# Editing a minibinder against TrbM

The target is the bacterial protein TrbM: MKRLAITSALAAMFITAAPAHADDGLFTGDVRLACEAVLCLSSGTRPSECTPSIQKYFSITAKKLSDTIKKRKSFLNLCPAATQDAKMVALVDAITNGAGRCDYASLNSTLRVWNSYEDGAGYISNALPSYCTAYNGNAYTDIKAPRYVGVPERGGYWVEADKYDAALAEYNQRIAAEDAARRANDNGGGGS

The starting minibinder is: MSREERAEELAKKFLKYEKKNKILKQLGKMFEEAFEKGDIARMKELALYIAEFVIFYDKIFDKK

Co-folded model of the target and the binder:
């Protein structure tokens, strides 16, 4: 009963505010792109319809990361919904600090630690940055956080959550082969 | 499609999508709070935001 009354009230508000075109929202220009960006960047999936808003968002750059974050926050705040309560404000903060920095490919690049110039490869840290903890764990994000396969000392790396089991199986097969080669030939058999 | 039919369709889609999207769920809670307070101006404001997000969510995430 209460839910039905609220739904009826919402429908009544839509009659007076409904857009002339059923396929389009009421917002246009950068305000529309900002609202779409908030929705797309809080989601774990990014269909092709997200491309215009995401491209606009990431096109906003400055020399300093802090200035880039500030300008992107100003862009997202063009969406009136983004400023409606403290939780929405926290969402914008989480997006601007984490989006584009917390996918598996970004983590594998950013968290690479060069521990020898002869090696050149180094290792990839399994320490998730705090801005990724905030982004992935925000109350309004629906993000499947990347998962770390293995250990840094044995060539561990970040993968998409959906690919973790397969990547772990491949990693464990490699580790088992490396261990067997060590036992058999003291680093002779595998050559890796 | 009439304005009334479109409005009913959007409300139906909102009920479906608030179960799947946390931003829409929160906007719905805020609308409910405004409704309980009789805050008509706030209700209209929130309905605009809900409609915008429902239309976009339907376009990009409902793959029937």
């Amino acid at each position: 009963m209460k839910r039905l009354a609220i739904t009826s009230a919402l429908a009544a508000m839509f009659i007076t505010a409904a857009p002339a075109h059923a396929d389009d929202g009421l917002f246009t220009g950068d305000v529309r792109l900002a609202c779409e960006a908030v929705l797309c960047l809080s989601s774990g999936t990014r269909p092709s319809e997200c491309t215009p808003s995401i491209q606009k968002y990431f096109s906003i750059t400055a020399k300093k990361l802090s200035d880039t974050i500030k300008k992107r926050k100003s862009f997202l705040n063009l969406c009136p919904a983004a400023t409606q309560d403290a939780k929405m404000v926290a969402l914008v903060d989480a997006i601007t600090n984490g989006a584009g920095r917390c996918d598996y490919a970004s983590l594998n690049s950013t968290l690479r630690v060069w521990n020898s110039y002869e090696d050149g490869a180094g290792y990839i840290s399994n320490a998730l940055p705090s801005y990724c903890t905030a982004y992935n764990g925000n109350a309004y994000t629906d993000i499947k956080a990347p998962r770390y396969v293995g250990v840094p000392e044995r060539g561990g790396y970040w993968v998409e959550a959906d690919k973790y089991d397969a990547a772990l199986a491949e990693y464990n097969q490699r580790i088992a082969a490396e261990d067997a080669a060590r036992r058999a030939n003291d680093n002779g058999g595998g050559g890796s | 499609m009439s304005r009334e039919e479109r409005a009913e369709e959007l409300a139906k889609k909102f009920l479906k999508y608030e179960k799947k999207n946390k931003i829409l769920k929160q906007l719905g809670k805020m609308f409910e709070e405004a409704f309980e307070k009789g805050d008509i101006a706030r209700m209209k404001e929130l309905a605009l935001y809900i409609a915008e997000f429902v239309i976009f969510y339907d376009k990009i995430f409902d793959k029937k």

All structures and binding outcomes here are computed by a model, not measured.

## 1. Candidate Y49V

With Y49V, the binder likely ranks alongside the starting design, our current lead. Binder Tyr49, in helix 3, lies against target Phe27, Pro80, Ala81 and Gln84. Valine keeps all but Gln84, which binder Leu46 picks up, so the aromatic ring seems dispensable. The lead is unchanged.

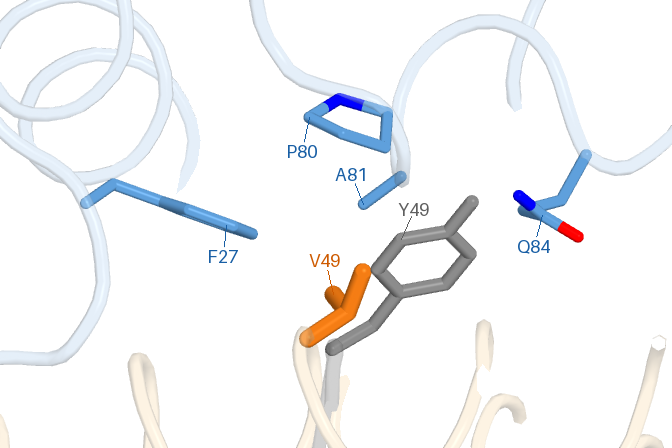
Y49V beside target Phe27, Pro80, Ala81 and Gln84, with the old side chain gray, the new one orange and target residues blue. Here and below, any dashes link polar atoms that lie close in one sampled model; the text follows the consensus of the predictions, so the two can differ.

## 2. Candidate Y49W

Judged against the current lead, Y49W confers no appreciable change in predicted binding. Tryptophan stays on target Pro80, Ala81 and Gln84 but leaves Phe27, while binder Arg3 and Arg6 lose hydrogen bonds to the target backbone. The site appears to accept nonpolar groups of quite different sizes. Tyr49 stays.

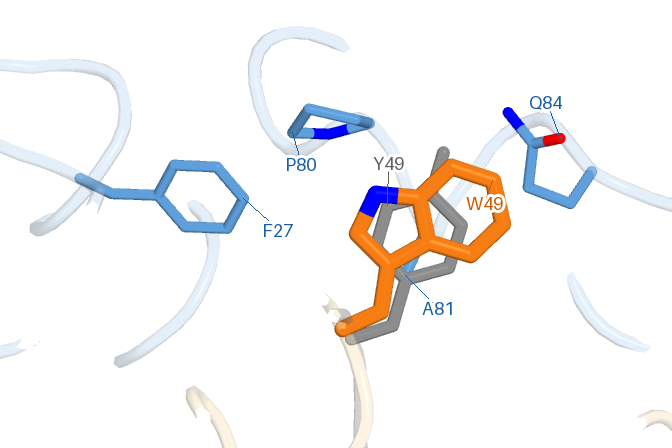
Y49W beside target Phe27, Pro80, Ala81 and Gln84.

## 3. Candidate R42H

On this prediction, R42H would make binding far weaker. Binder Arg42, in helix 3, hydrogen-bonds to target Gln84, and the shorter, mostly neutral histidine may be unable to stand in. The variant cannot be placed reliably on the target, so that explanation remains an inference.

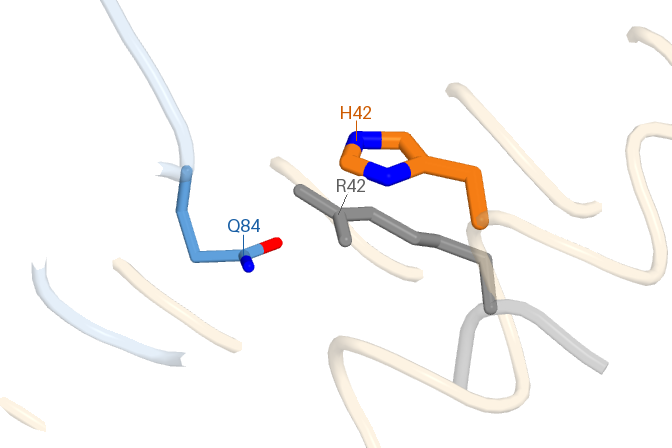
R42H near target Gln84, with the variant laid onto the earlier design's pose.

## 4. Candidate I60M

The modeled complex suggests that I60M loosens binding relative to the current lead. Binder Ile60, late in helix 3, rests on target Glu49. Methionine instead meets target Leu39, Cys40, Pro47 and Cys50, but with the binder docked differently. Perhaps the longer, flexible chain finds these partners at the expense of the overall fit.

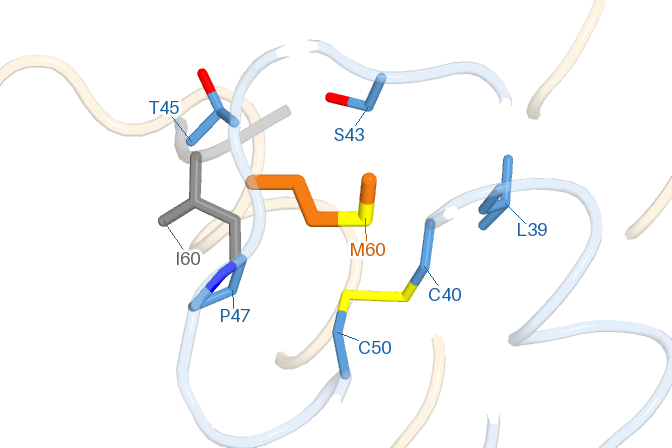
I60M near target Leu39, Cys40, Pro47 and Cys50, with the old binder laid onto the new pose.

## 5. Candidate N21Q

With N21Q, the binder is predicted to rank far below the current lead. Binder Asn21 sits in the loop before helix 2 and only grazes target Leu39, and the variant has no dependable docking position. So slight a contact does not explain the loss, though asparagine may support a turn that glutamine favors less.

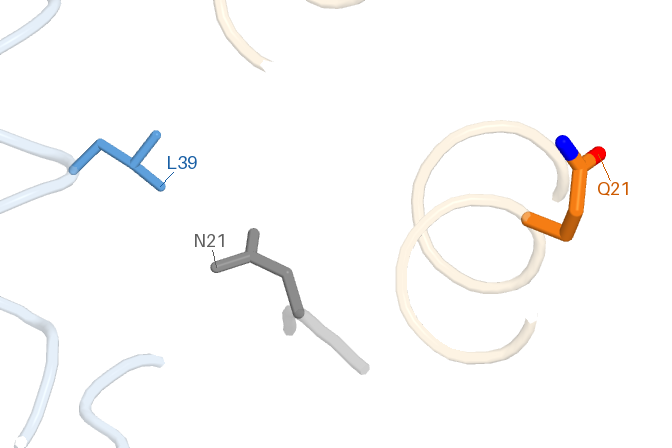
N21Q near target Leu39, with the variant laid onto the earlier design's pose.

## 6. Candidate F61Y

Judged against the current lead, F61Y confers improved predicted binding. Binder Phe61, at the end of helix 3, contacts target Leu39, Ser43 and Pro47, whereas tyrosine has no consistent partner in this model. The contacts do not account for the gain, although a hydroxyl might suit a partly exposed edge. F61Y is carried forward.

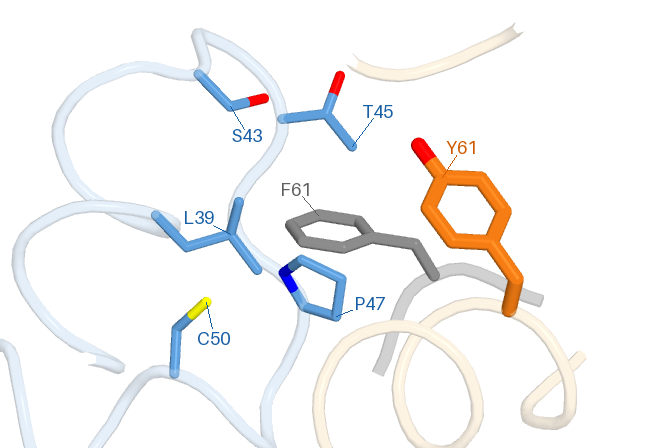
F61Y near target Leu39, Ser43, Thr45 and Pro47.

## 7. Candidate A51V

On this prediction, A51V would make binding much weaker. Binder Ala51, in helix 3, sits against target Phe14. Valine loses that contact, and in helix 2 binder Gln26 lets go of target Asp85 and Tyr140 while binder Met30 leaves target Gln84. Probably there is room only for a small side chain, and branching disturbs the surrounding packing.

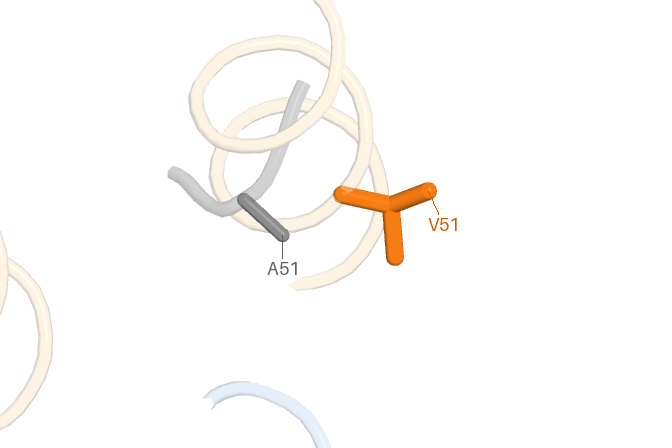
A51V with the old binder laid onto the new pose and no target residue close enough to draw.

## 8. Candidate I60N

The modeled complex suggests that I60N greatly loosens binding. In the current lead, binder Ile60 touches target Pro47 and Glu49. Asparagine keeps only Glu49, and the hydrogen bond from binder Gln26 to target Asp85 disappears. An amide is presumably a poor partner for the proline ring, and the methionine result suggests that shape matters as well as hydrophobicity.

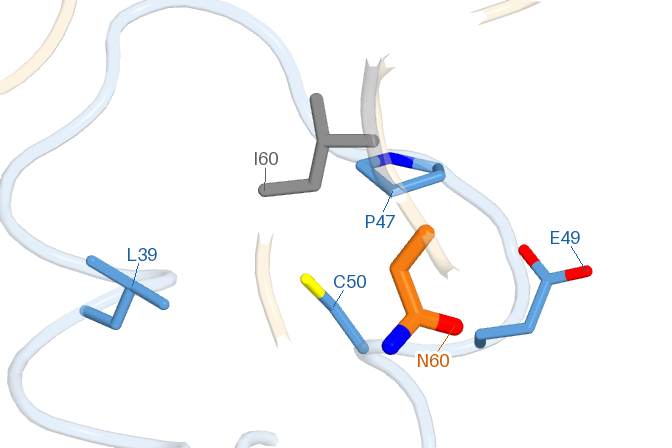
I60N near target Leu39, Pro47, Glu49 and Cys50.

## 9. Candidate L46I

With L46I, the binder is expected to rank below the current lead. Neither side chain at this helix 3 position holds a lasting target contact, and the only loss is between binder Arg6 and target Ala22. That explains little; the cost may be internal, since β-branched isoleucine suits a helix less well than leucine.

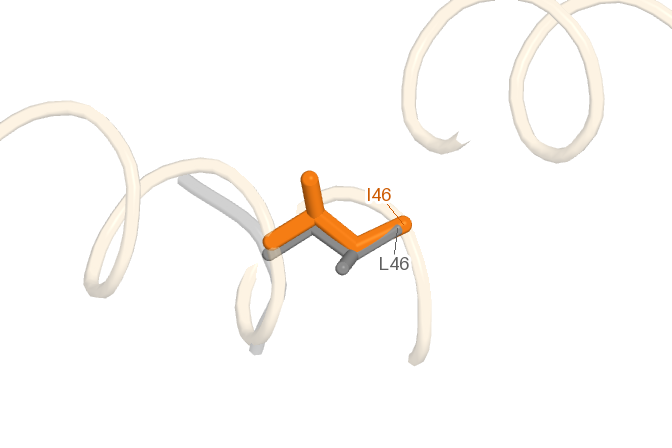
L46I, with no target residue close enough to draw.

## 10. Candidate K63M

Judged against the current lead, K63M leaves predicted binding about the same. Binder Lys63, in the C-terminal tail, just brushes target Glu49, and methionine settles on nothing. With little to lose and nothing gained, the position seems peripheral. The edit is not kept.

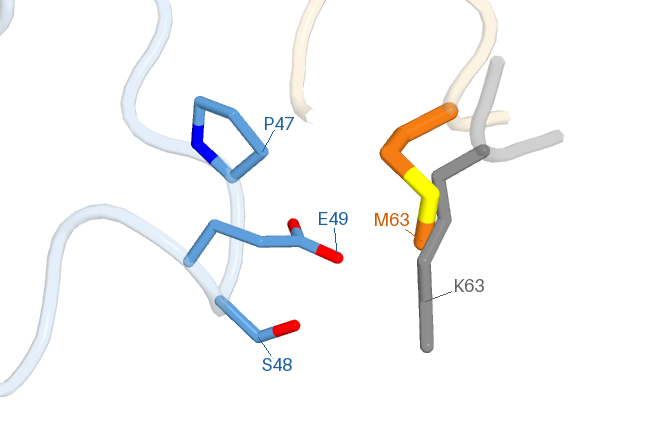
K63M near target Pro47, Ser48 and Glu49.

## 11. Candidate K22L and I55V

On this prediction, K22L with I55V would make binding far weaker. Binder Lys22, in helix 2, lies along target Tyr140 and hydrogen-bonds to the Thr141 backbone. Leucine cannot make that bond, and contacts target Asp85, Met88 and Tyr140. In helix 3, binder Val55 loses isoleucine's faint touch on target Ala22 and Gly25.

The whole binder shifts: its Glu18 reaches target Lys87 and Tyr140, but its Ala7 and Leu10 come off target Phe14. That may be a poor exchange, though neither edit can be blamed alone.

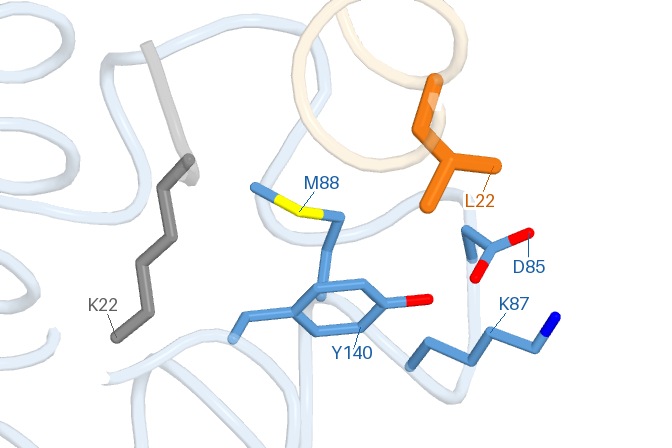
K22L near target Asp85, Lys87, Met88 and Tyr140, with the old binder laid onto the new pose.

## 12. Candidate Y49N

The modeled complex suggests that Y49N loosens binding versus the current lead. Binder Asn49 keeps target Phe27, Pro80 and Ala81, leaves Gln84, and adds a hydrogen bond to the Ala81 backbone. Since valine and tryptophan are tolerated in the starting design, polarity is a likelier problem than size: the new bond may not repay the cost of burying an amide.

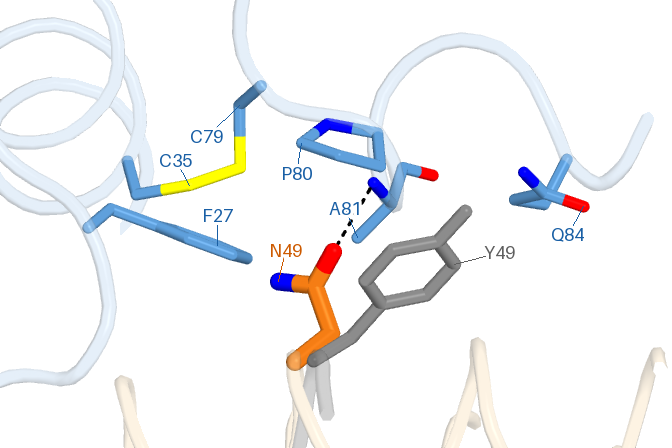
Y49N near target Phe27, Pro80, Ala81 and Gln84.

## 13. Candidate L27F and E52M

With L27F and E52M, the binder is predicted to rank above the current lead. In helix 2, binder Leu27 scarcely reaches target Ala81, whereas phenylalanine spans Ala81, Gln84 and Met88. In helix 3, binder Glu52 hydrogen-bonds to the backbone of target Leu26 and Phe27; methionine gives up those bonds and nestles against target Phe27, Cys35 and Cys79.

Nearby, binder Lys59 gains a salt bridge to target Glu36, and binder Tyr49 leaves target Phe27. Fuller coverage of nonpolar surface plausibly explains the gain, but the two contributions cannot be separated. Both edits are carried forward.

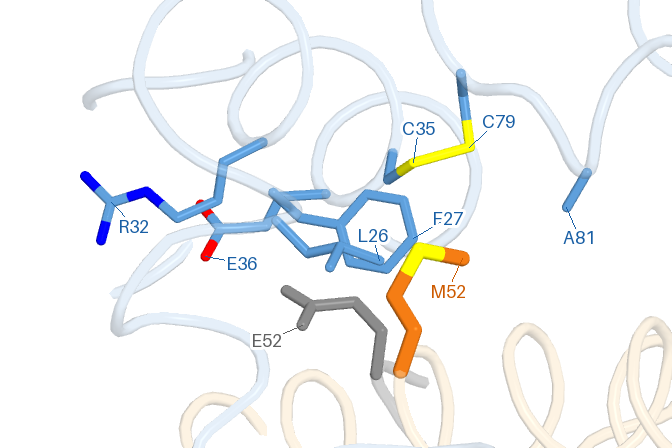
E52M near target Leu26, Phe27, Cys35 and Cys79.

## 14. Candidate I60N

Judged against the current lead, I60N confers diminished predicted binding. Binder Ile60 now contacts target Glu36, Cys40, Pro47 and Glu49, and asparagine retains only Pro47 and Glu49. The salt bridge from binder Lys59 to target Glu36 also breaks. The penalty is milder than in candidate 8, but again suggests a need for compact nonpolar packing.

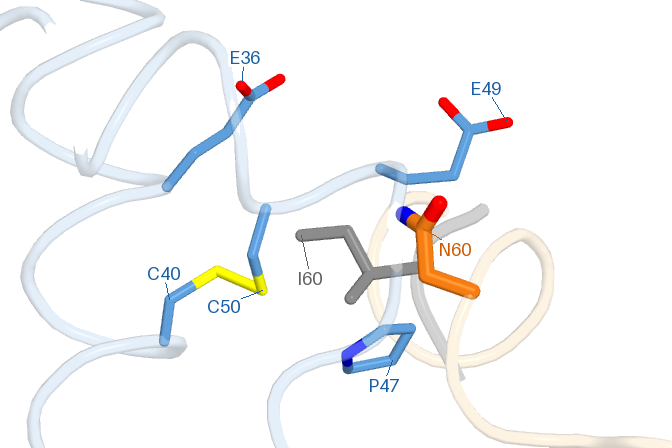
I60N near target Glu36, Cys40, Pro47 and Glu49.

## 15. Candidate Y49N

On this prediction, Y49N would make binding essentially no different. Binder Tyr49 now rests on target Pro80, Ala81 and Gln84, hydrogen-bonding to the last. Asparagine touches Ala81 and Gln84 and bonds to the Ala81 backbone instead. The contrast with candidate 12 may arise because binder Phe27 and Met52 now supply nonpolar packing nearby, leaving less for position 49 to do. Tyr49 stays.

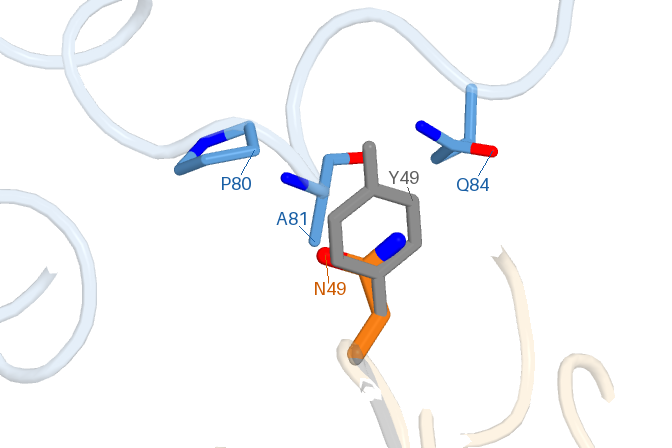
Y49N near target Pro80, Ala81 and Gln84.

## 16. Candidate E45D and Y61F

The modeled complex suggests that E45D with Y61F does not appreciably change binding. In helix 3, binder Asp45 loses glutamate's glancing contact with target Gln84. Binder Tyr61 by now lies on target Thr45 and Pro47 and hydrogen-bonds to the Thr45 backbone; phenylalanine instead meets target Leu39, Cys40, Ser43 and Pro47. Packing may replace the lost bond, or the edits may offset each other. Neither is kept.

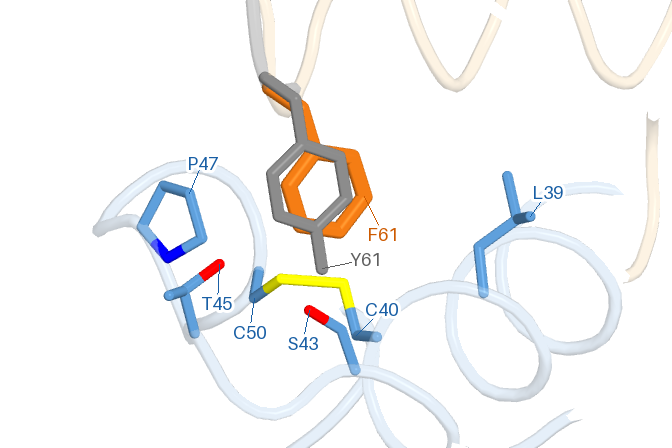
Y61F near target Leu39, Cys40, Ser43, Thr45 and Pro47.

## 17. Candidate M30Q

With M30Q, the binder is expected to rank above the current lead. Binder Met30, in helix 2, leans on target Asp85, whereas glutamine hydrogen-bonds to both Gln84 and Asp85. An amide of similar reach seems better matched to this polar patch. Packing adjusts too, with binder Met52 gaining target Pro80 and binder Phe53 gaining target Cys35 and Val38. M30Q is carried forward.

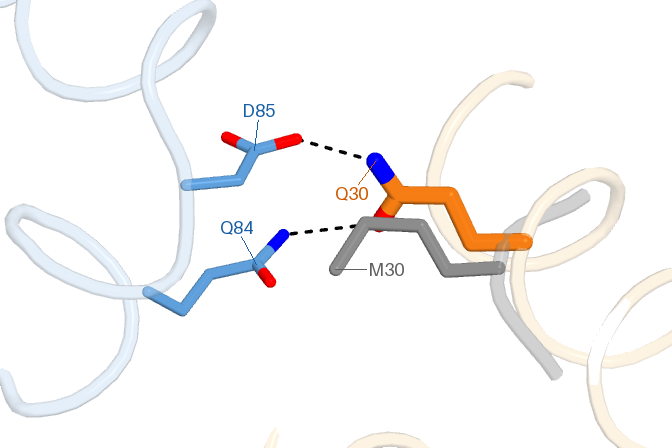
M30Q beside target Gln84 and Asp85.

## 18. Candidate F31L and F56W

Judged against the current lead, F31L with F56W confers weaker predicted binding. Binder Phe31, in helix 2, covers target Ile6, Ala9, Leu10 and Met13, while leucine reaches only Ile6 and Leu10. In helix 3, binder Trp56 keeps target Arg32 and Glu36 but loses phenylalanine's contacts with target Phe27 and Cys35. Both sites shed nonpolar packing, so either edit could be responsible.

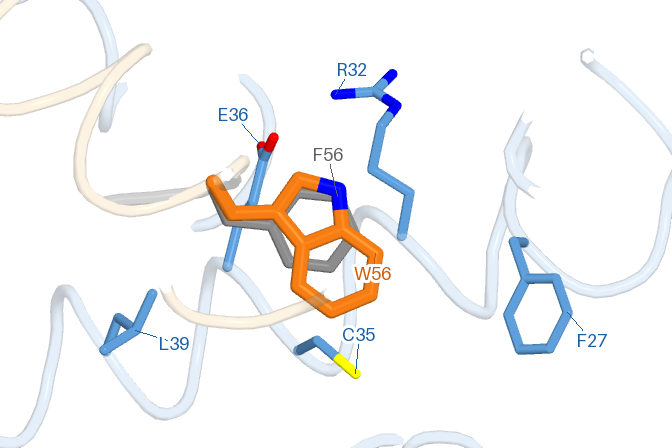
F56W near target Phe27, Arg32, Cys35 and Glu36.

## What TrbM wants from a binder

The best design is candidate 17, which carries L27F, M30Q, E52M and F61Y. Its interface is modeled with confidence, and its predicted binding is far better than that of the start.

Its sequence is: MSREERAEELAKKFLKYEKKNKILKQFGKQFEEAFEKGDIARMKELALYIAMFVIFYDKIYDKK

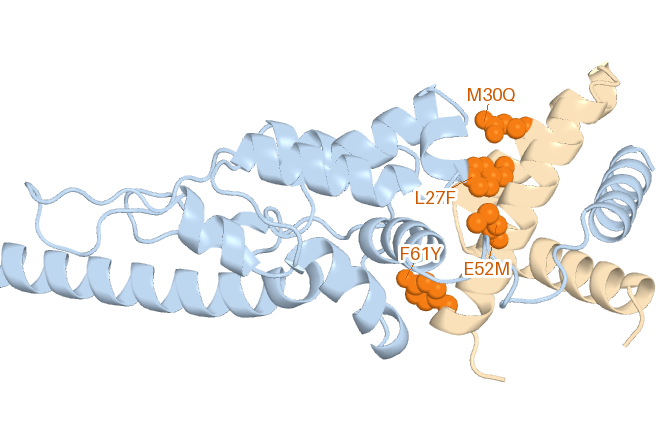
The whole final complex, with the target pale blue, the binder pale orange and side chains that differ from the start as orange spheres.

The predictions favor nonpolar coverage of two target regions. Along the target's N-terminal helix, binder Phe31 covers the face from Ile6 to Met13, while binder Ala7, Leu10, Ile50 and a small Ala51 gather around target Phe14. Across target Phe27, Cys35, Pro80, Ala81 and Met88, the favored design uses binder Phe27 and Met52, tested only as a pair, alongside Phe53 and Phe56. Nearby, binder position 60 favors isoleucine over methionine or asparagine.

At target Gln84 and Asp85, the predictions favor long hydrogen-bonding side chains, namely binder Gln30 and Arg42. Tyrosine is a reasonable choice at binder position 61, though its advantage may depend on context. Binder positions 49 and 63 are more forgiving, with asparagine tolerated at 49 only once L27F and E52M are present.

The models disfavor β-branched replacements at binder positions 46 and 51, glutamine for Asn21, histidine for Arg42, and the pairs K22L with I55V and F31L with F56W. They also argue against chasing new local contacts that move the binder off its established pose.